Reshaping a minibinder for a microsporidian S4-like ribosomal protein

The starting design is a 77-residue helical minibinder that lays its fourth helix along a largely hydrophobic face of an S4-like ribosomal protein from Microsporidia.

Target: MRKLRYHEQRLLRKLNFTNWPISNAHEQQTLSKYYIEHKETYYHYKKLVSLIKKISTQIVLQNKNKAPITNTLINRLYNLNLIKNKKLVDCHKIQISNFCERRLPVVLLRNKMVQNLKDAVRYVQQGHVKIGNNIIRDDNYLVDGNTEAIVQWNKGKIKSTIDKYNDEEDDY

Starting binder: MDEDEEFEEFIDEGDEADIEFILEMIQKPGKAPEEIIKRLKKQIEKYKKAPKKFKKYSSIIRQIIFLLEIVLELAKN

Backbone model:
Amino acid sequence: MRKLRYHEQRLLRKLNFTNWPISNAHEQQTLSKYYIEHKETYYHYKKLVSLIKKISTQIVLQNKNKAPITNTLINRLYNLNLIKNKKLVDCHKIQISNFCERRLPVVLLRNKMVQNLKDAVRYVQQGHVKIGNNIIRDDNYLVDGNTEAIVQWNKGKIKSTIDKYNDEEDDY
Amino acid sequence: MDEDEEFEEFIDEGDEADIEFILEMIQKPGKAPEEIIKRLKKQIEKYKKAPKKFKKYSSIIRQIIFLLEIVLELAKN
Repeated sequence: MRKLRYHEQRLLRKLNFTNWPISNAHEQQTLSKYYIEHKETYYHYKKLVSLIKKISTQIVLQNKNKAPITNTLINRLYNLNLIKNKKLVDCHKIQISNFCERRLPVVLLRNKMVQNLKDAVRYVQQGHVKIGNNIIRDDNYLVDGNTEAIVQWNKGKIKSTIDKYNDEEDDY
Repeated sequence: MDEDEEFEEFIDEGDEADIEFILEMIQKPGKAPEEIIKRLKKQIEKYKKAPKKFKKYSSIIRQIIFLLEIVLELAKN
């Protein structure tokens, strides 16, 4: 049965992914470094990295000029700051940490809007951060280069939260 | 482990459209078989219709949809 042998080879490739729970050191370092609450996020980024590399390989293997598709992929990844150059070879250099650096709480820390990631995650979840006119409560939100400039505090929400913590402040 | 486990099952339900298998089937020059295109479109629609309980994963889902749409364009050409 030729299809069963083909599927067996695919299962062997999948088995490489199913061994991940055993090697938790990199996972724990990543979760701790970026203050990620859910370990599943690490594996989701790992899947995205793998998919990007597979797509990049397929673009190279096809014998037709795929410049529009290639540019669409590369421009999106470059705008997310996942790759340093708009080159297909840079797609193979993407790591899980590149995704982690684009998380909204991490961007707040890198832009010196917060002093630590614990507070950054908490402030995002509480609705203190907005991007443009949209309040983002998702600490897994990936900030691209265009939206990074419009990340700001939700001043109405922040003022209310500050009032809760400072019972001496009179700001009515 | 409630919503996180449910999201992992939601992703695993897409394994019938196994992206690795689809990528191998579109290696050949030209158009991919119509069944592969249909399965890929079904997978994309699954992610676009993700239940609202997975809102904390919406950013990851958006990236998956984008990448699958790239695969769809590769398969069609």

Binder Phe66, Leu67, Ile70, Val71 and Leu74 cover a patch that includes target Leu51, Ile55, Ile59, Ile69 and Leu73. Binder Phe7, Tyr57 and Ile60 gather around target His44. All structures and binding effects here are computed predictions, not experimental measurements. Below, residues belong to the binder unless marked as the target's, and the template is the best design so far.

1. Phe21Glu + Tyr57Trp + Ile60Val alters a residue grazing target Tyr6 and Arg10 and two resting on target His44. The candidate scores level with the template. Val60 keeps its contact and Trp57 adds target Thr41 and Asn140, but Glu8 loses its hydrogen bond to target His44, perhaps cancelling any gain.

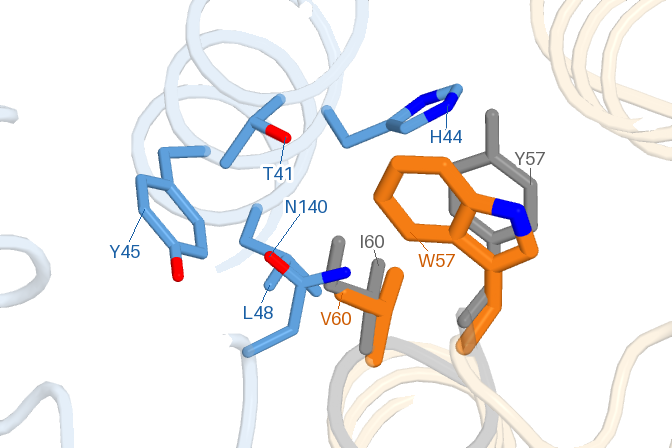
Tyr57Trp + Ile60Val, old side chains gray and new orange, with target Thr41, His44, Tyr45, Leu48 and Asn140 in blue. Throughout, dashed lines are the polar contacts of just the one model drawn; the text follows the consensus of the predictions, so the two can differ.

2. In Asp18Asn + Leu23Lys + Leu74Met, the original residues respectively graze target Arg10, lean on target Lys54, and cover target Gln58 and Ile59. The candidate comes out far behind in the prediction. No reliable binding position emerges, so repulsion between Lys23 and target Lys54 is only a guess.

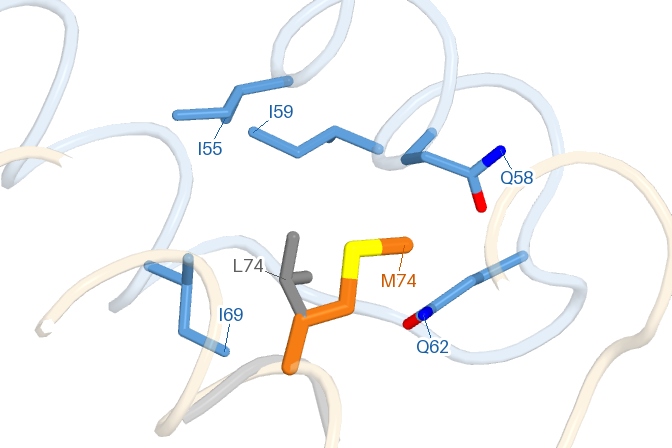
Leu74Met, overlaid on the template's pose, near target Gln58, Ile59 and Ile69.

3. Phe21Tyr + Gln63Arg + Asn77His replaces two marginal contacts and Gln63, which lies against target Leu48 and Leu142 and hydrogen-bonds to target Arg76. This is predicted to destabilize the complex greatly. The binder's placement becomes uncertain; a long, positive side chain may fit poorly between leucines and another arginine.

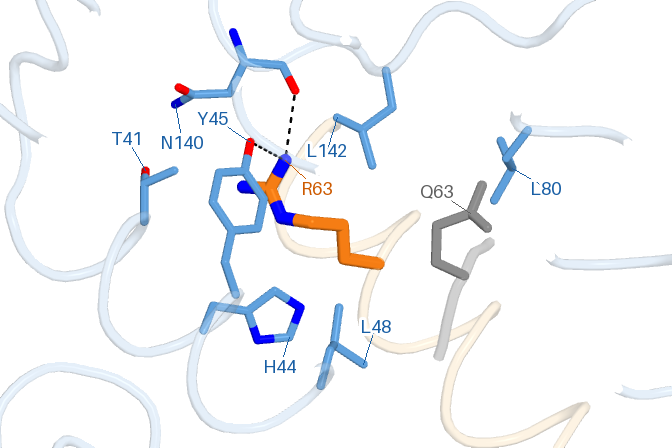
Gln63Arg near target His44, Leu48, Leu80 and Leu142.

4. Ile60Phe + Arg62Asp changes an isoleucine touching target His44 and an arginine skimming target Arg76. The pair scores above the template and is carried forward. Phe60 spans target His44 and Leu48, Ile64 also reaches that leucine, and Asn77 meets target Lys64. Fuller packing and relief of charge repulsion are both plausible, but neither change is tested alone.

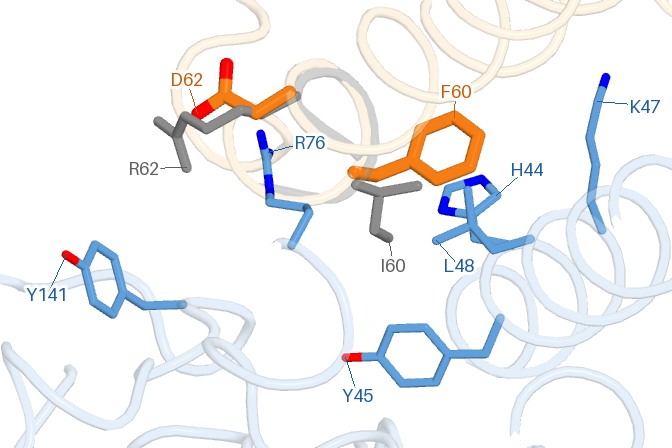
Ile60Phe + Arg62Asp with target His44, Leu48 and Arg76.

5. Asp4Thr + Glu13Lys + Phe60Tyr involves a hydrogen bond to target His38, a glutamate without a stable partner, and the newly installed ring. The prediction hardly moves. Thr4 bonds to target Glu40 instead, while Tyr60 still spans target His44 and Leu48, suggesting that either ring serves.

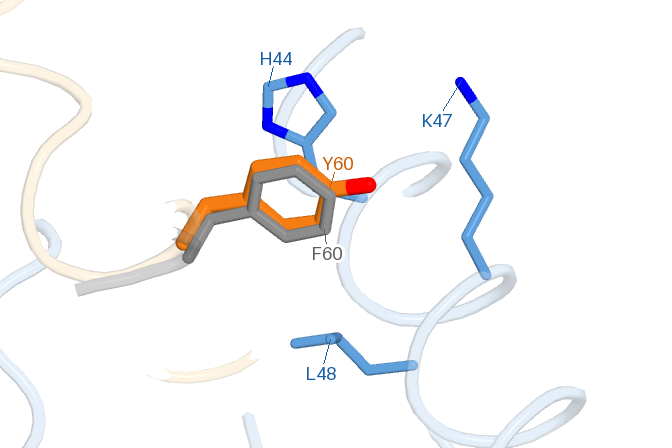
Phe60Tyr beside target His44, Lys47 and Leu48.

6. Glu9Lys + Ile26Leu + Val71Ile changes an unengaged glutamate and the neighbours of target Gln58 and Ile55. The candidate roughly ties with the template. Leu26 and Ile71 keep those partners, as might be expected of such conservative swaps.

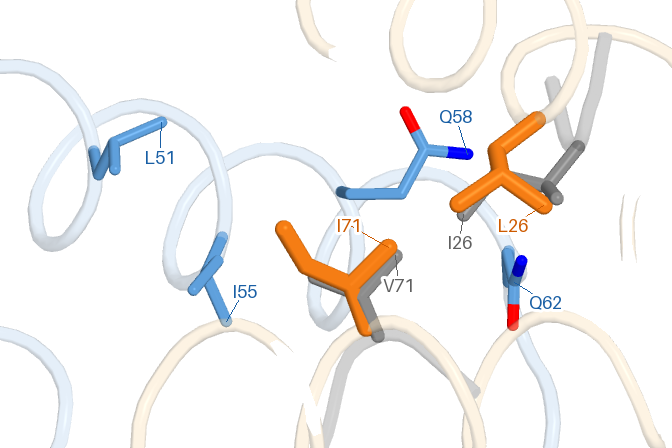
Ile26Leu + Val71Ile with target Ile55 and Gln58.

7. Ser59Gln + Leu67Phe replaces a serine bonded to the backbone of target Leu142 and a leucine nestled among target Leu51, Ile52 and Ile55. Predicted stability stays about the same. Gln59 retains the bond, and Phe67 trades target Leu51 for Leu48, Leu73 and Leu77. Lost hydrogen bonds to target His38 and Arg76 may offset the wider reach.

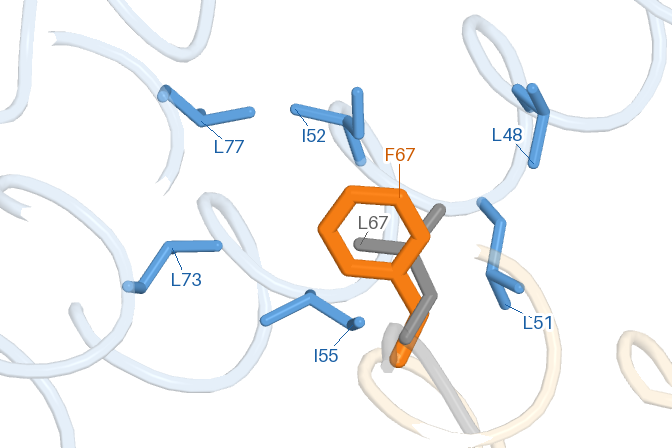
Leu67Phe among target Leu48, Ile52, Ile55, Leu73 and Leu77.

8. Glu13Gln + Glu16Gln neutralizes two acids, of which only Glu16 has a steady partner, target Lys47. The result is essentially a draw. Gln16 rests against that lysine without the salt bridge, so the charge pair seems to matter little here.

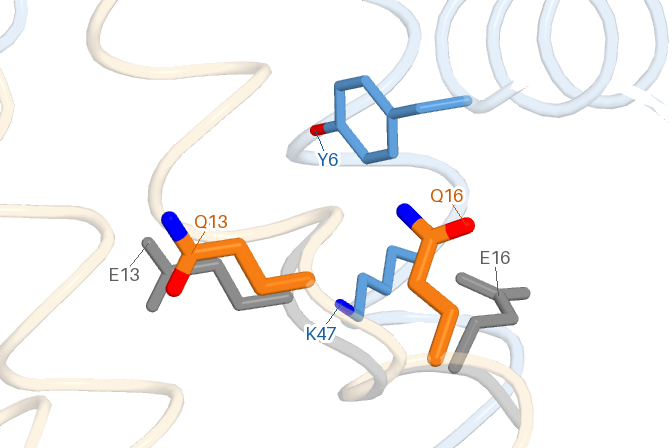
Glu13Gln + Glu16Gln with target Tyr6 and Lys47.

9. Asp12Asn + Lys56Arg + Leu74Met alters a free loop aspartate, a lysine brushing target His38, Asp138 and Asn140, and the leucine on target Gln58 and Ile59. The candidate scores alongside the template. The binder shifts: Arg56 bonds to target His38 and Met74 adds target Ile69, but Ile26 leaves target Gln58. Methionine appears tolerable, pointing suspicion toward the other changes in candidate 2.

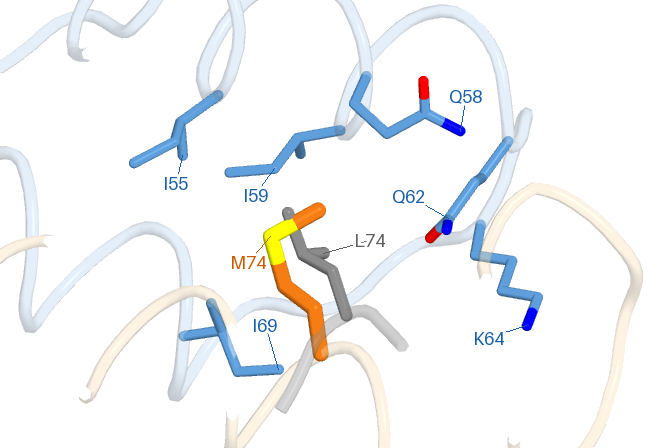
Leu74Met beside target Gln58, Ile59 and Ile69.

10. Ile26Leu + Asn77Ser changes residues lying against target Gln58 and Lys64. Neither design pulls ahead. Leu26 keeps its packing while its backbone hydrogen bond moves to target Gln62, and Ser77 makes only glancing contact, suggesting that the terminal contact is dispensable.

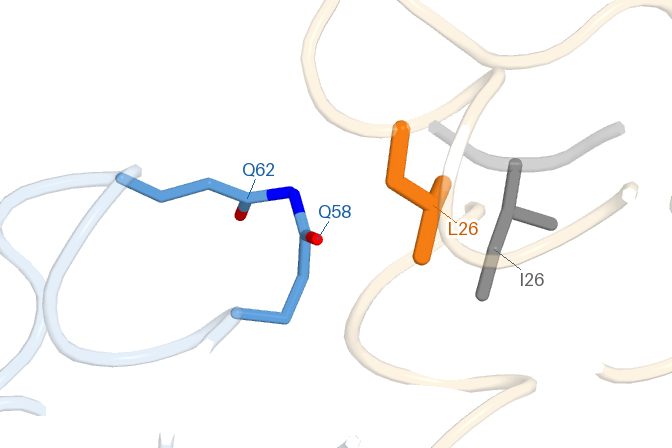
Ile26Leu with target Gln58 and Gln62.

11. Ser58Tyr + Asp62Glu enlarges two residues that just reach target Asp138 and Arg76, respectively. The predicted effect is negligible. Tyr58 finds no lasting partner, while Glu62 forms a salt bridge with target Arg76, whose benefit may be spent on shedding water and ordering flexible side chains.

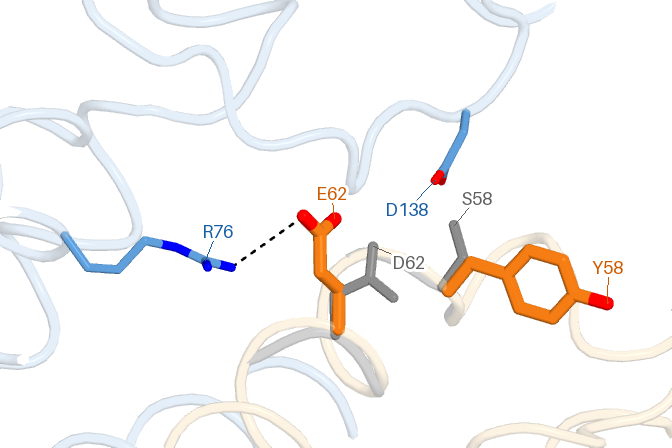
Ser58Tyr + Asp62Glu with target Arg76 and Asp138.

12. Asp12Trp + Ile64Gly + Leu74Ile replaces the free aspartate, the isoleucine on target Leu48, and the leucine on target Gln58 and Ile59. It scores below the template. Gly64 nearly loses contact, and Ile74 touches only target Ile69, giving up a backbone bond to target Gln62 too. Lost packing and glycine's tendency to loosen helices probably both contribute.

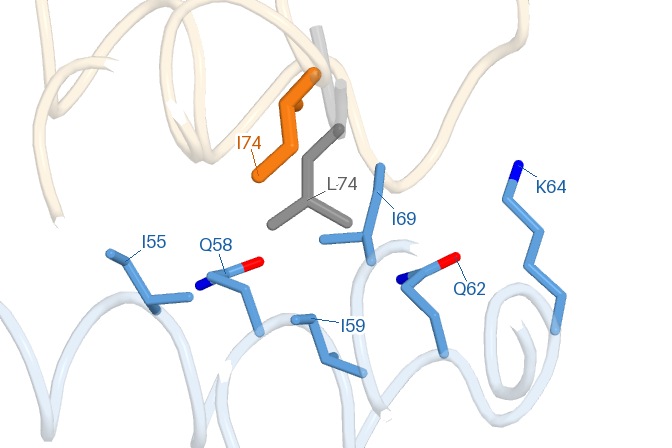
Leu74Ile near target Gln58, Ile59, Gln62 and Ile69.

13. Glu16Ala + Ile26Ala trims the partners of target Lys47 and Gln58. The candidate comes out about even. Both interactions disappear, but Leu23 picks up target Gln58 and Ile64 reaches target Leu51, so neighbours may compensate.

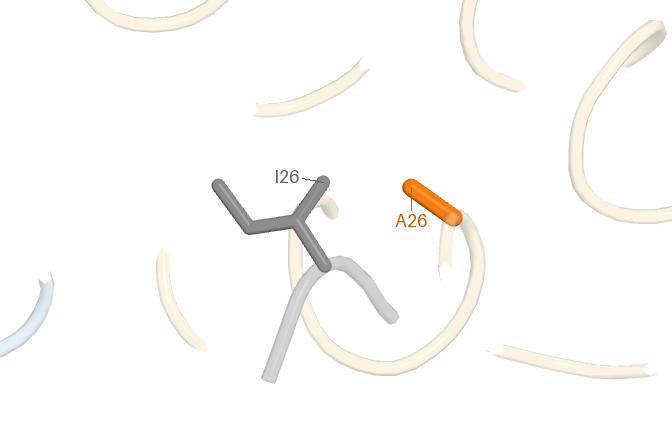
Ile26Ala, with the earlier binder overlaid on the new pose and no target residue close enough to draw.

14. Ile11Tyr + Leu68Ile changes a loop residue on target His44 and a leucine grazing target Leu51. Little changes in the ranking. Tyr11 moves to target Lys47, which also gains a salt bridge from Glu13, while Ile68 loses touch. The gains and losses apparently balance.

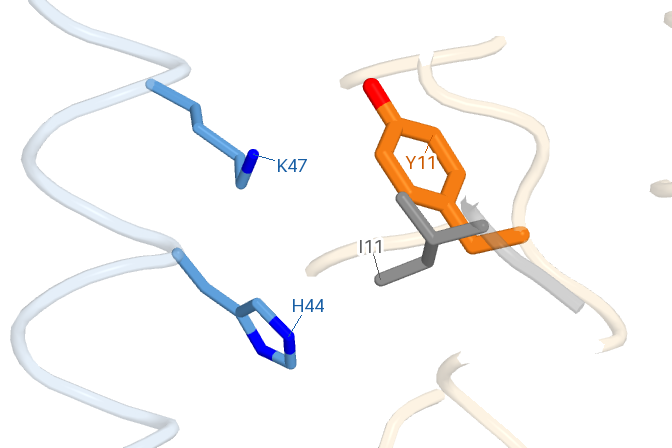
Ile11Tyr with target His44 and Lys47.

15. Ile26Val + Pro29Leu + Gln63Val alters the contact with target Gln58, a helical proline without a partner, and the glutamine touching target Leu48, Arg76 and Leu142. The set is predicted to stabilize the complex and becomes the template. Val63 keeps only target Leu48 and Val26 recedes, while Ile19, Leu23 and Ile64 gain target Leu51, Gln58 and Lys47, respectively. A small nonpolar residue at 63 may allow closer seating, although removing the proline could also help.

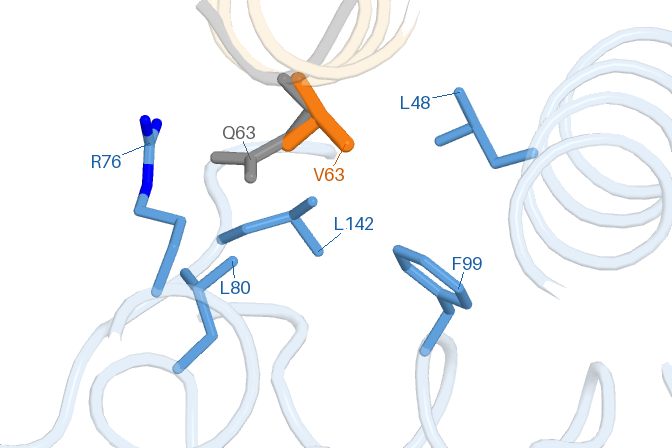
Gln63Val among target Leu48, Arg76, Leu80, Phe99 and Leu142.

16. Met25Phe + Lys55Pro replaces a methionine with no stable target contact and a loop lysine skimming target Asp138. This candidate falls behind in the prediction. Neither new residue engages the target, and Ile64 leaves target Lys47. The contacts explain little; the binder's own fold may be strained.

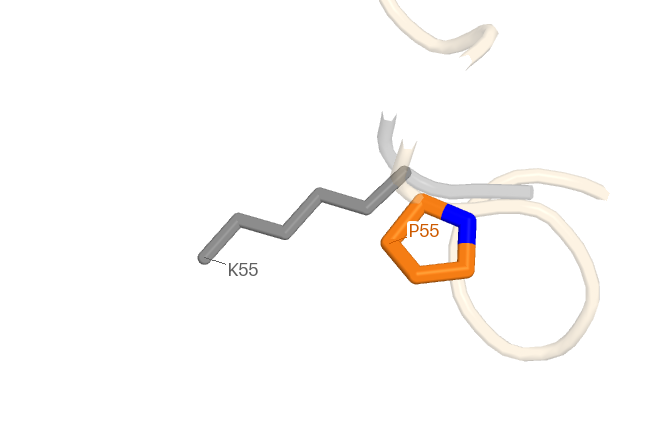
Lys55Pro, with no target residue near enough to show.

17. Asp12Gln + Glu13Lys + Val26Asp changes an aspartate now salt-bridged to target Arg10 and Lys14, a glutamate near target Arg13 and Lys14, and a valine brushing target Gln58 and Gln62. Together they are predicted to destabilize the complex. Asp26 bonds to target Gln62, but Gln12 and Lys13 have no steady partners. Earlier changes at 12 and 13 were tolerated when neither engaged the target, so their negative charge may matter only now.

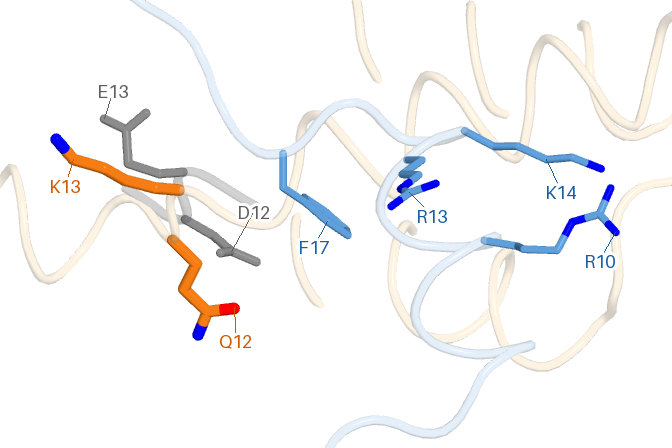
Asp12Gln + Glu13Lys with target Arg10, Arg13, Lys14 and Phe17.

18. Ile11Phe + Met25Phe + Lys56Gly replaces an isoleucine on target His44, the unengaged methionine, and a lysine against target Asp138. The candidate scores below the template. Phe11 moves to target Lys47, which loses Asp15 and Ile64, and Gly56 offers only a backbone bond to target Asn140. These disruptions could be responsible, as could Met25Phe, shared with candidate 16.

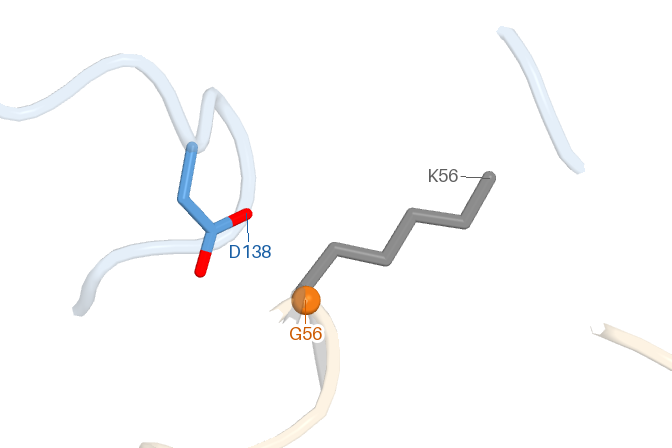
Lys56Gly beside target Asp138.

The best design overall is candidate 15, which carries Ile26Val + Pro29Leu + Ile60Phe + Arg62Asp + Gln63Val and comes out far ahead of the start, with a confidently predicted interface.

Final binder: MDEDEEFEEFIDEGDEADIEFILEMVQKLGKAPEEIIKRLKKQIEKYKKAPKKFKKYSSFIDVIIFLLEIVLELAKN

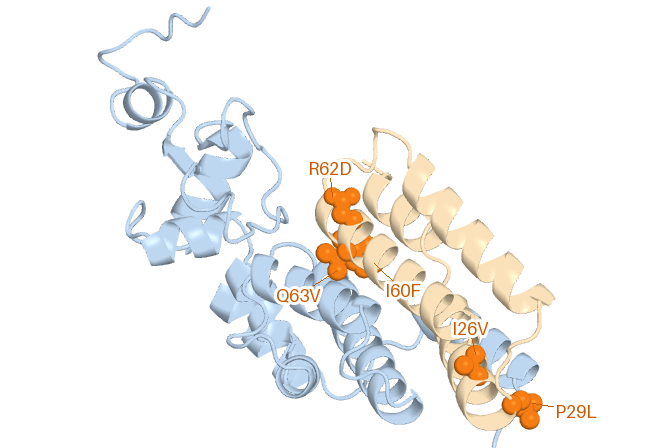
The final complex, target pale blue and binder pale orange, with side chains that differ from the start as orange spheres.

For this target, the predictions favor a hydrophobic fourth helix, with Ile64, Phe66, Leu67, Ile70, Val71 and Leu74 covering the target's leucines and isoleucines. They also favor an aromatic residue at 60 spanning target His44 and Leu48, an acid at 62, and a compact nonpolar residue at 63, although each arrived alongside other changes. Phe7, Ile11 and Tyr57 surround target His44, and a polar residue at 59 bonds to the backbone of target Leu142.

Around that core, the predictions favor acids at 12, 15, 16, 18, 20 and 24, facing the target's lysines and arginines. The losing combinations argue against positive charge at 23 or 63, glycine at 56 or 64, proline at 55, phenylalanine at 25, isoleucine at 74, and removing the acids at 12 and 13 once they face the target's basic patch.